The target is a DOG1 domain-containing protein from flowering plants, with this sequence: MEYARWLEEHHRLMAELRAAMQEHALPENELRMFAGSCLAHYDTMMNLKSLALKNDVFHIVSGMWMTPAERCFLWIGGFRPSDLIKVIWSHVEPLTEHQLLLMSNLQHSAQETQEALSQGLESLNQSLSDTISSDTFGSHSDTNSYMSQMVVAMNKLSALEGFVRQAERLRQQVLHRLCEILSARQAGRCFLAIADYFQRLRTLSSLWLSRPWNHA

The starting design is a 68-residue minibinder: SSDFDFSDEGYKEFLKDAIEVLEELIAYYEALSDDDDDDDDSEEFDEVKDLLIEVLADFRIILDDDDQ

The two are predicted to dock like this:
């Protein structure tokens, strides 16, 4: 599948970056090139999700390509940008006073946008659920009433697609801004920390599904 | 334990529940690695425990800066 191919390339790029970061004498421009490749690869995720959204936005938001546990740890088919900034912060220290200001502003701005999108998405998801579960949805004997209900549902699905696209733009903006703020070596550590965080979440999701204990 | 809630408040509540489960998992794997089994799995149990501790730290960072 396209996501599996994307993930394979992501792993390859992270392995190259990790090896480059271990070389003591690697010039800054070469490190920035590896970090830039990682950033460009994240930019391709937006194209991948855009194609999937045209087919089934409900499927993307639900994370049907993910386990239920993965959906609980991720936001709208991907990482939550403000949380990511918090998790990677210690990996990019020390920060200059200027970097600290810029990083703090980025985290605050990302958090505000993320919260607005989450509230809007939740309201729309509830409205769509109510529309689909209504006793009259899909059971009308009148063709005009049936088509009207379907148009309402399709408009809500289109709005849901808009929130997913905005979430992807926020993630892209945050990653690009991080590369602008950070030095080449800090950016390398940042992308490795991001990759390590996602690997831990994927492993946790696998353990969650195969829990060896009985819980209520 | 809850319907998925896209709001930040619902997400944070889920993370608090997940931390409790992680603490139980860590205790479970710690008990397994303390057992004097002749099984070869002891190193694997320690690796899983260490990963869970890292995830627990990640979630605490997301929820509350005071945990540091």
């Amino acid at each position: 599948m396209e996501y599996a191919r994307w993930l394979e390339e992501h792993h390859r790029l992270m392995a190259e970056l990790r090896a480059a970061m271990q070389e003591h004498a690697l010039p800054e421009n070469e490190l920035r090139m590896f970090a830039g490749s990682c950033l460009a690869h994240y930019d391709t995720m937006m194209n991948l999700k855009s194609l999937a959204l045209k087919n089934d936005v409900f499927h993307i938001v639900s994370g049907m390509w993910m386990t239920p546990a993965e959906r609980c740890f991720l936001w709208i088919g991907g990482f939550r940008p403000s949380d990511l900034i918090k998790v990677i912060w210690s990996h990019v220290e020390p920060l200059t006073e200027h970097q600290l200001l810029l990083m703090s502003n980025l985290q605050h701005s990302a958090q505000e946008t993320q919260e607005a999108l989450s509230q809007g998405l939740e309201s729309l998801n509830q409205s769509l659920s109510d529309t689909i579960s209504s006793d009259t949805f899909g059971s009308h004997s009148d063709t005009n009433s049936y088509m009207s209900q379907m148009v309402v549902a399709m408009n809500k699905l289109s709005a849901l697609e808009g929130f997913v696209r905005q979430a992807e733009r926020l993630r892209q903006q945050v990653l690009h801004r991080l590369c602008e703020i950070l030095s080449a070596r800090q950016a390398g550590r940042c992308f490795l920390a991001i990759a390590d965080y996602f690997q831990r979440l994927r492993t946790l999701s696998s353990l969650w599904l195969s829990r060896p204990w009985n819980h209520a | 334990s809850s319907d998925f809630d896209f709001s930040d408040e619902g997400y944070k509540e889920f993370l608090k529940d997940a931390i409790e489960v992680l603490e139980e998992l860590i205790a479970y794997y710690e008990a397994l690695s303390d057992d004097d089994d002749d099984d070869d799995d002891s190193e694997e149990f320690d690796e899983v425990k260490d990963l869970l501790i890292e995830v627990l730290a990640d979630f605490r960072i997301i929820l509350d800066d005071d945990d540091q």

The site is largely helical. Nonpolar target residues such as C72, F73, L201, L204, L207 and W208 supply greasy surface, while R80, D83, K86 and R200 supply charge. The binder meets it with two helices and an N-terminal loop. All structures and effects here come from computer prediction, and no binding was measured. Each variant carries swaps in the binder and is compared with the parent, the best design so far.

What does S7T/I62L do to the starting design? The predicted effect is negative. In the parent, loop residue S7 only grazes the target's E122, while I62, in the second helix, rests against the target's D83 and V87 and makes a backbone hydrogen bond to K86. Both swaps are chemically mild, yet the variant cannot be placed reliably, leaving no contacts to explain the loss.

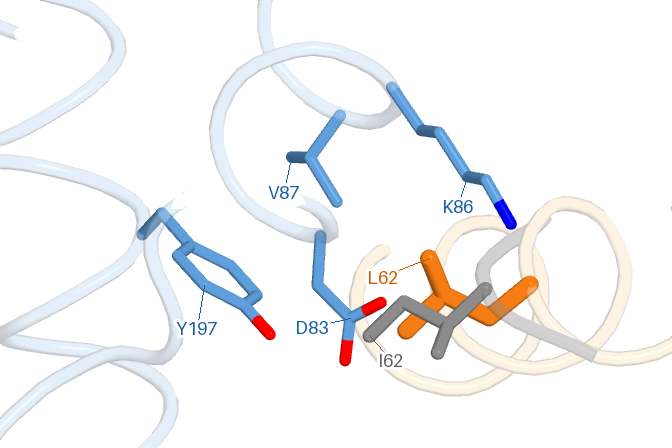
I62L beside target residues D83, K86, V87 and Y197, with the old side chain gray, the new one orange and the target blue. Throughout, dashed lines are the polar contacts of just the one model drawn; only those that persist from model to model count as bonds in the text.

How does D58M/I62G fare? Predicted affinity is far lower, and the binding pose is uncertain. The binder's D58 lies against the target's Y197 and forms a salt bridge with R200, which uncharged methionine cannot do. Glycine removes the side chain at 62 and tends to loosen helices. Either change could be responsible.

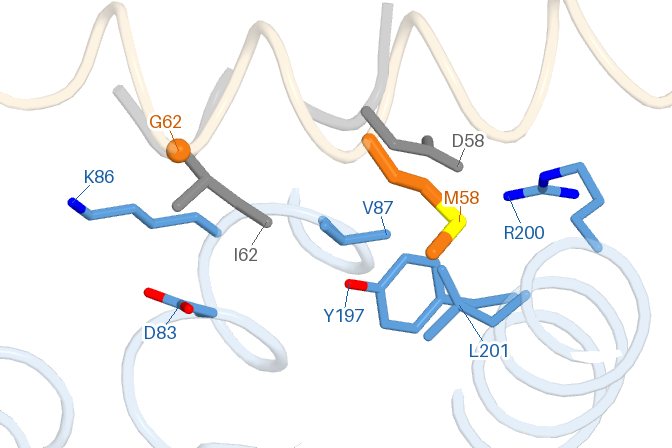
D58M and I62G, laid onto the parent's pose, near target residues D83, K86, V87, Y197 and R200.

What comes of Y11D/I62K? This variant is expected to be a weaker binder, with no dependable pose. Y11, in the first helix, leans on the target's R80 and hydrogen-bonds to D83. Aspartate would replace that ring with a negative charge near the acidic D83, and lysine at 62 would bring a positive charge near the target's K86. Repulsion is plausible in both places.

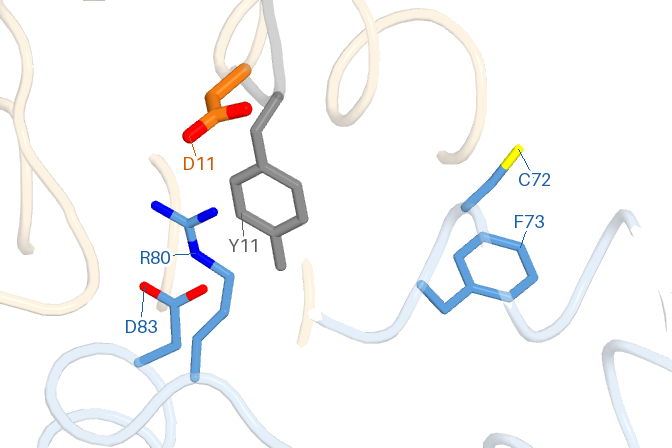
Y11D, laid onto the parent's pose, with target residues C72, F73, R80 and D83.

And F14L/E54Q? The pair is predicted to diminish binding. Leucine at 14, in the first helix, still touches the target's C72 and F73, though it may cover them less fully than a broad ring. In the second helix, glutamine at 54 trades a salt bridge with the target's R200 for a hydrogen bond. The two effects cannot be separated.

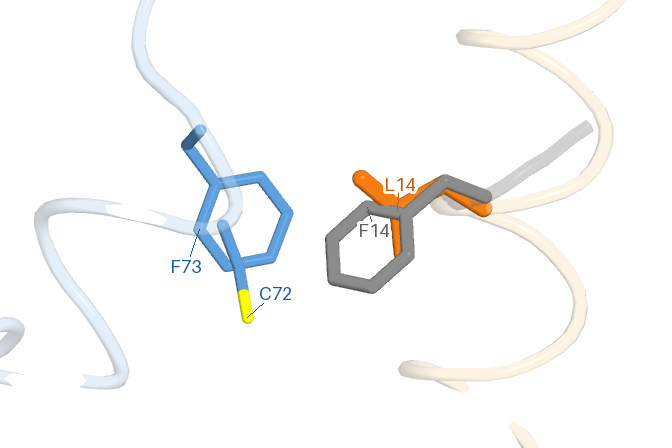
F14L next to the target's C72 and F73.

What happens with F14H/Y28R/F59Y? The predicted effect is strongly negative, and the model finds no convincing placement. The parent's F14 covers the target's C72 and F73, Y28 meets P212, and F59 sits against F73 and L201. Each swap makes a side chain facing nonpolar surface more polar, which probably costs more in lost water contacts than the target can repay.

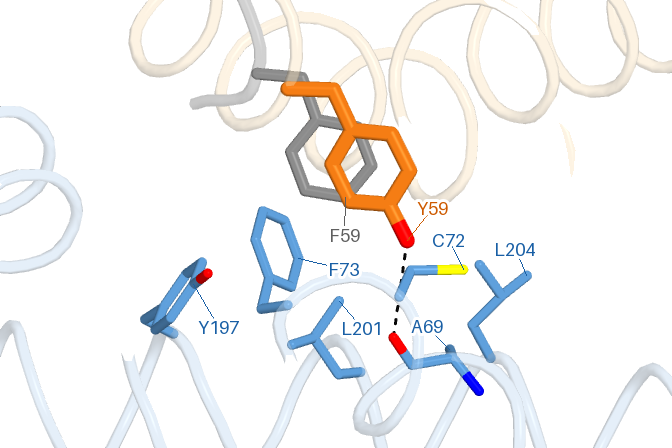
F59Y among target residues C72, F73, Y197, L201 and L204.

Where does Y11H/V55L/I62L lead? Predicted affinity is far higher, and this variant becomes the parent. Histidine at 11 keeps tyrosine's contact with the target's R80 and its hydrogen bond to D83, and adds one to the backbone of C72. In the second helix, V55 touched only R200, whereas the longer leucine also reaches Y197, L201 and L204. Leucine at 62 lies against F73, D83, K86 and V87. Elsewhere, the binder's V21 and E24 gain contacts with the target's R211, and E24 hydrogen-bonds to W213. Fuller nonpolar packing and the added polar contacts offer a likely explanation, though no single swap can take the credit.

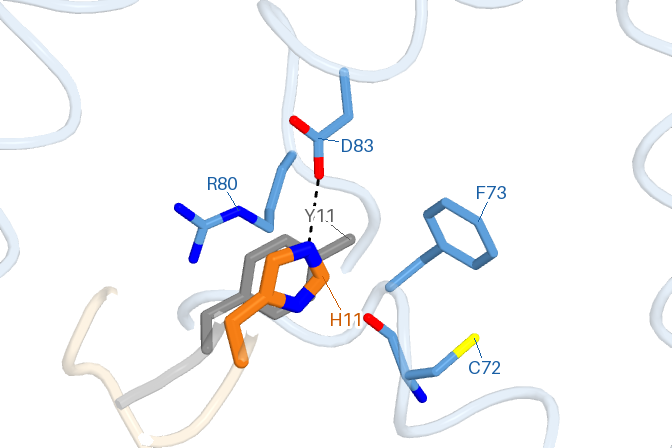
Y11H with the target's C72, F73, R80 and D83.

What is the effect of A18I/L55Q/L62G? The variant is expected to be a much weaker binder, and its pose is unresolved. A18, in the first helix, sits against the target's W208, where isoleucine may be too bulky. Glutamine would put a polar amide where L55 meets the target's L201 and L204, and glycine would give up the side-chain packing at 62.

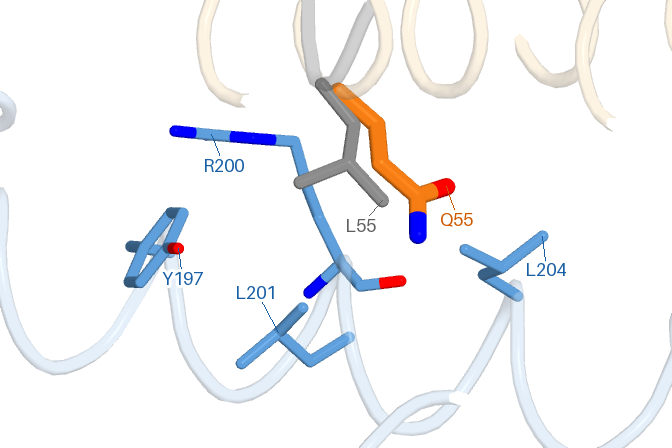
L55Q, laid onto the parent's pose, facing target residues Y197, R200, L201 and L204.

How does Y28E/L51M/E54K compare? Predicted affinity is essentially unchanged, so the parent stays. Glutamate at 28 loses tyrosine's contacts with the target's P212 and W213, while methionine at 51, in the second helix, keeps leucine's with R200 and T203. Lysine at 54 still lies along R200 but forms no salt bridge, so that bridge appears dispensable. New contacts, from the binder's F4 to the target's F58 and from its F14 to the target's F73, may offset some losses.

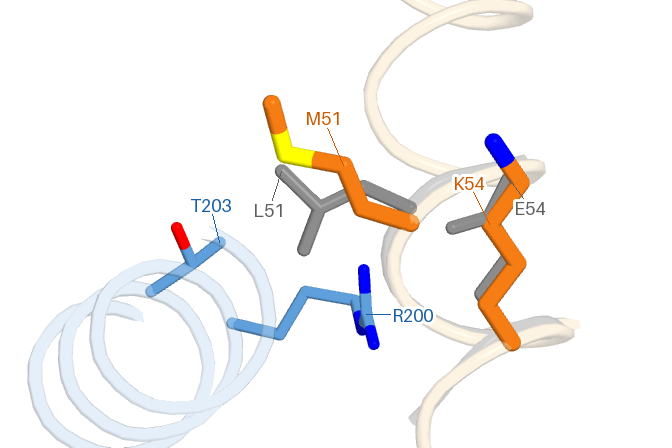
L51M and E54K beside the target's R200 and T203.

What about S7T/D36S? These swaps are predicted to boost binding, and both are carried into the new parent. S7 brushed the target's E122, and threonine just brushes R80 instead. Position 36, in the acidic loop between the helices, has no lasting target contact before or after. The binder's F6 gains packing against the target's S118, but the contacts do little to explain the improvement. S7T and I62L, unfavorable together in the starting design, now share the parent, so context evidently matters.

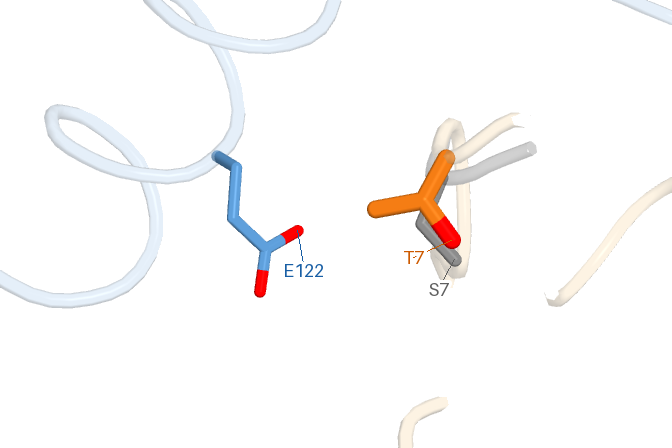
S7T near the target's E122.

What does F4L/F14R bring? Its predicted effect is negative. In the N-terminal loop, F4 covers the target's V61 and S62, but leucine reaches only S62. Arginine at 14 keeps the target's C72 and loses W208. The binder's F6 also leaves the target's S118 and picks up L74. The two rings probably suit these surfaces better than a smaller or charged side chain.

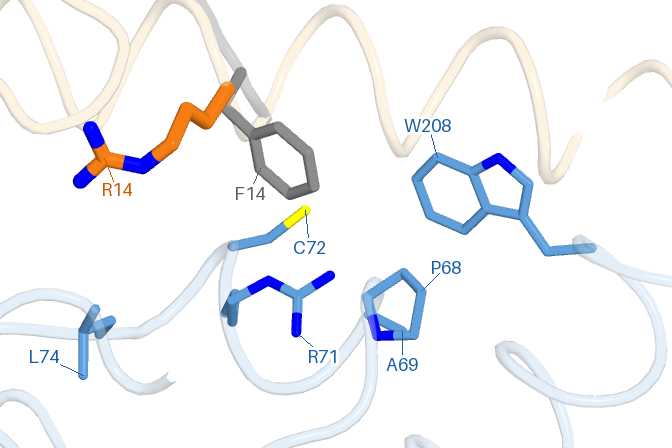
F14R among target residues P68, R71, C72, L74 and W208.

How does F14L/E24K/L55D turn out? Predicted affinity is much lower, and no trustworthy pose emerges. The swaps shrink the side chain touching the target's C72 and W208, reverse the charge beside its W213, and put aspartate against its L201 and L204. Burying a charge there is likely to be costly even with R200 nearby, although the other swaps may contribute.

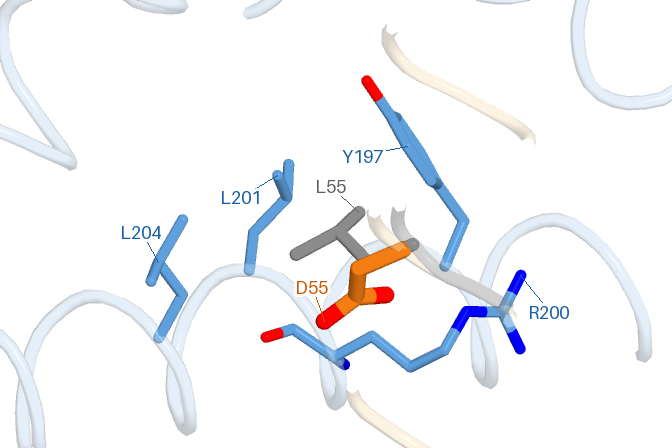
L55D, laid onto the parent's pose, with target residues Y197, R200, L201 and L204.

And L51T/L52M? The predicted effect is about neutral, and the parent is retained. Threonine at 51 keeps the target's R200 but loses T203. Methionine at 52 touches T203 and L204, where leucine touched L207. This stretch of the second helix seems able to redistribute its packing, with one neighbor taking over a contact from the other.

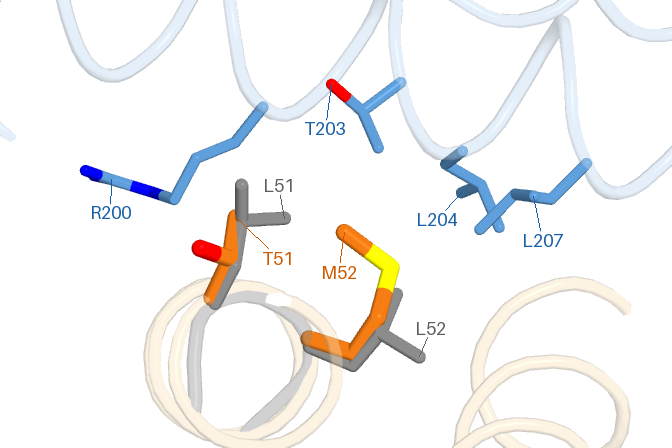
L51T and L52M against the target's R200, T203, L204 and L207.

What follows from F14R/Y28E? The variant is expected to be a weaker binder. Arginine at 14 again holds the target's C72 but not W208. Glutamate at 28 exchanges packing on the target's P212 for a salt bridge with R211, while the binder's V21 and E24 lose their contacts with R211 and W213, respectively. Since Y28E appeared earlier in a neutral variant, suspicion leans toward F14R.

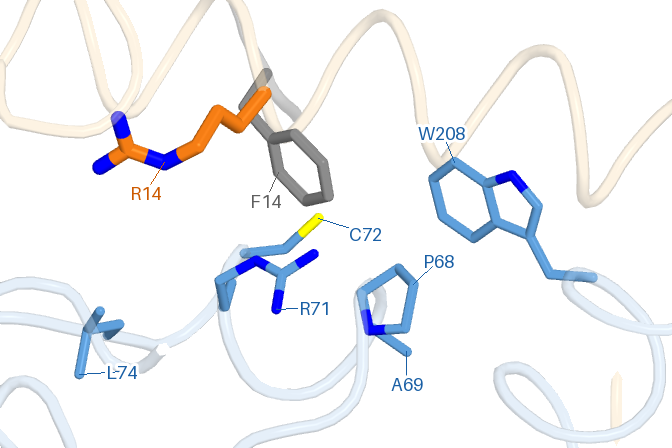
F14R with the target's P68, R71, C72, L74 and W208.

What does F14K/L25A/L62G do? It is predicted to diminish binding sharply. Lysine at 14 loses the target's W208 and only skims R71 and C72. Alanine at 25, in the first helix, keeps W213 but falls short of L207. Glycine at 62 loses V87 and hardly meets D83 and K86. Packing thins at all three positions, which probably accounts for the size of the drop.

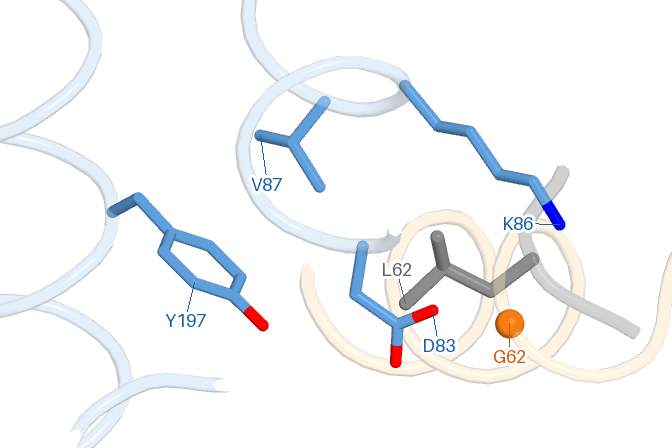
L62G opposite target residues D83, K86, V87 and Y197.

How does V21F/Y28E perform? Predicted affinity is lower. V21, in the first helix, touches the target's W208 and R211, and phenylalanine adds L204 and W213. However, the binder's A18 loses W208 and its E24 loses W213, suggesting that the large ring gains at its neighbors' expense. Glutamate at 28 again gives up the target's P212 to pair with R211.

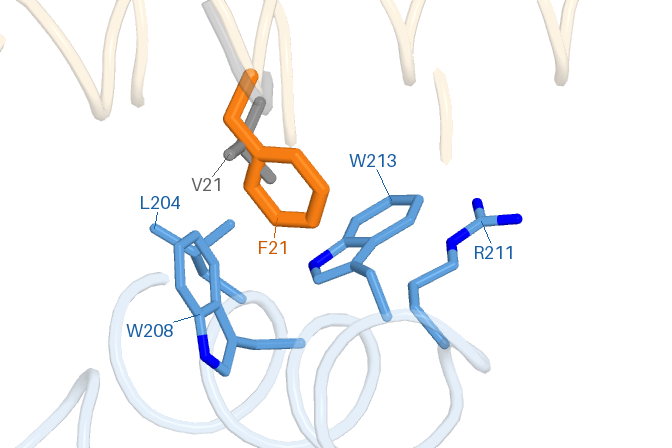
V21F among the target's L204, W208, R211 and W213.

What is the result of F4L/F14R/V21F? The predicted effect is negative. Leucine at 4 loses the target's V61, and arginine at 14 loses W208, though it hydrogen-bonds to the backbone of C72. Phenylalanine at 21 reaches L204 and W213 but leaves R211, and the binder's A18 and E24 again lose their contacts. F4L/F14R was already unfavorable, and the added ring does not rescue it.

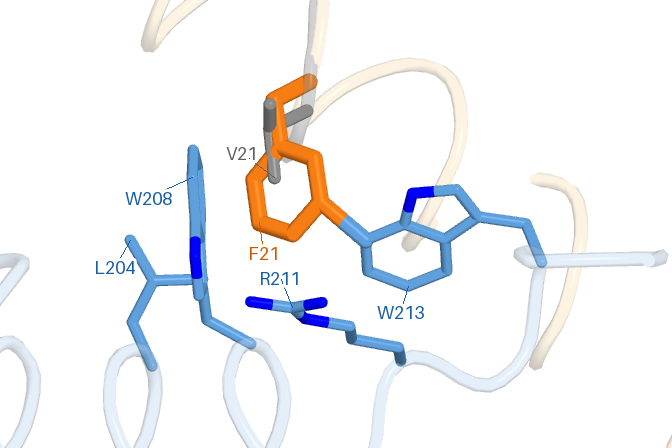
V21F beside target residues L204, W208, R211 and W213.

What happens with V21Q/L51Y/L55N? This variant is expected to be a far weaker binder, and its position on the target is uncertain. Polar amides replace the nonpolar side chains facing the target's W208 and its L201 and L204, while a bulky tyrosine replaces the leucine against R200 and T203. The swaps are not separable, but asparagine fits the pattern of glutamine and aspartate at 55.

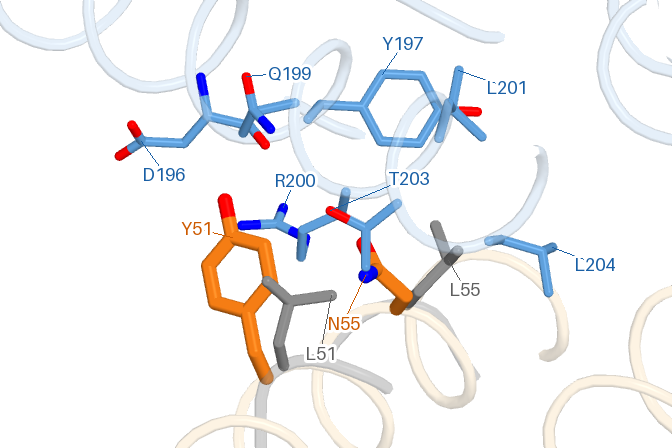
L51Y and L55N, laid onto the parent's pose, near target residues Y197, R200, L201, T203 and L204.

The best design overall carries S7T/Y11H/D36S/V55L/I62L. Its predicted affinity is far higher than the starting design's, and its interface is modelled with confidence. Its sequence is: SSDFDFTDEGHKEFLKDAIEVLEELIAYYEALSDDSDDDDDSEEFDEVKDLLIELLADFRILLDDDDQ

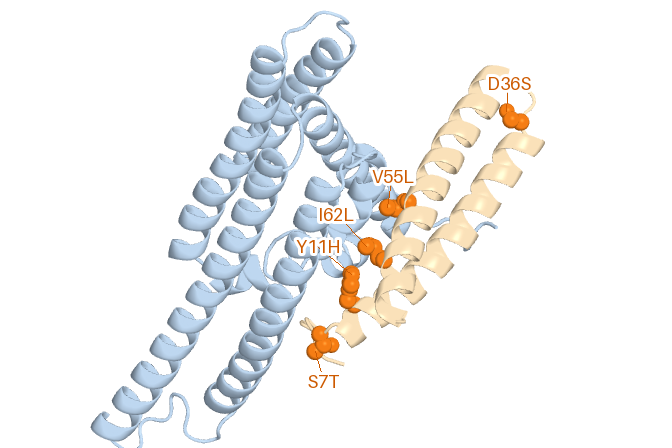
The whole final complex, with the target pale blue, the binder pale orange and the side chains that differ from the start as orange spheres.

So what does this target want from a binder? The predictions favor nonpolar packing from both helices, supported by well-placed polar groups. On the second helix, that means L55 and F59 against the target's L201 and L204, L62 against V87, and D58 paired with R200. On the first, it means an aromatic F14 against the target's C72 and W208, compact A18 and V21 along W208, L25 against L207 and W213, and H11 hydrogen-bonding to R80, D83 and the C72 backbone. The loop's F4 and F6 cover the target's V61.

Binder positions 51, 52 and 54 look more forgiving. The predictions disfavor polar or charged side chains at 55, glycine at 62, loss of the phenylalanine at 14 and a large ring at 21. Each was tried only alongside other swaps, so these are recurring patterns and their individual costs remain uncertain.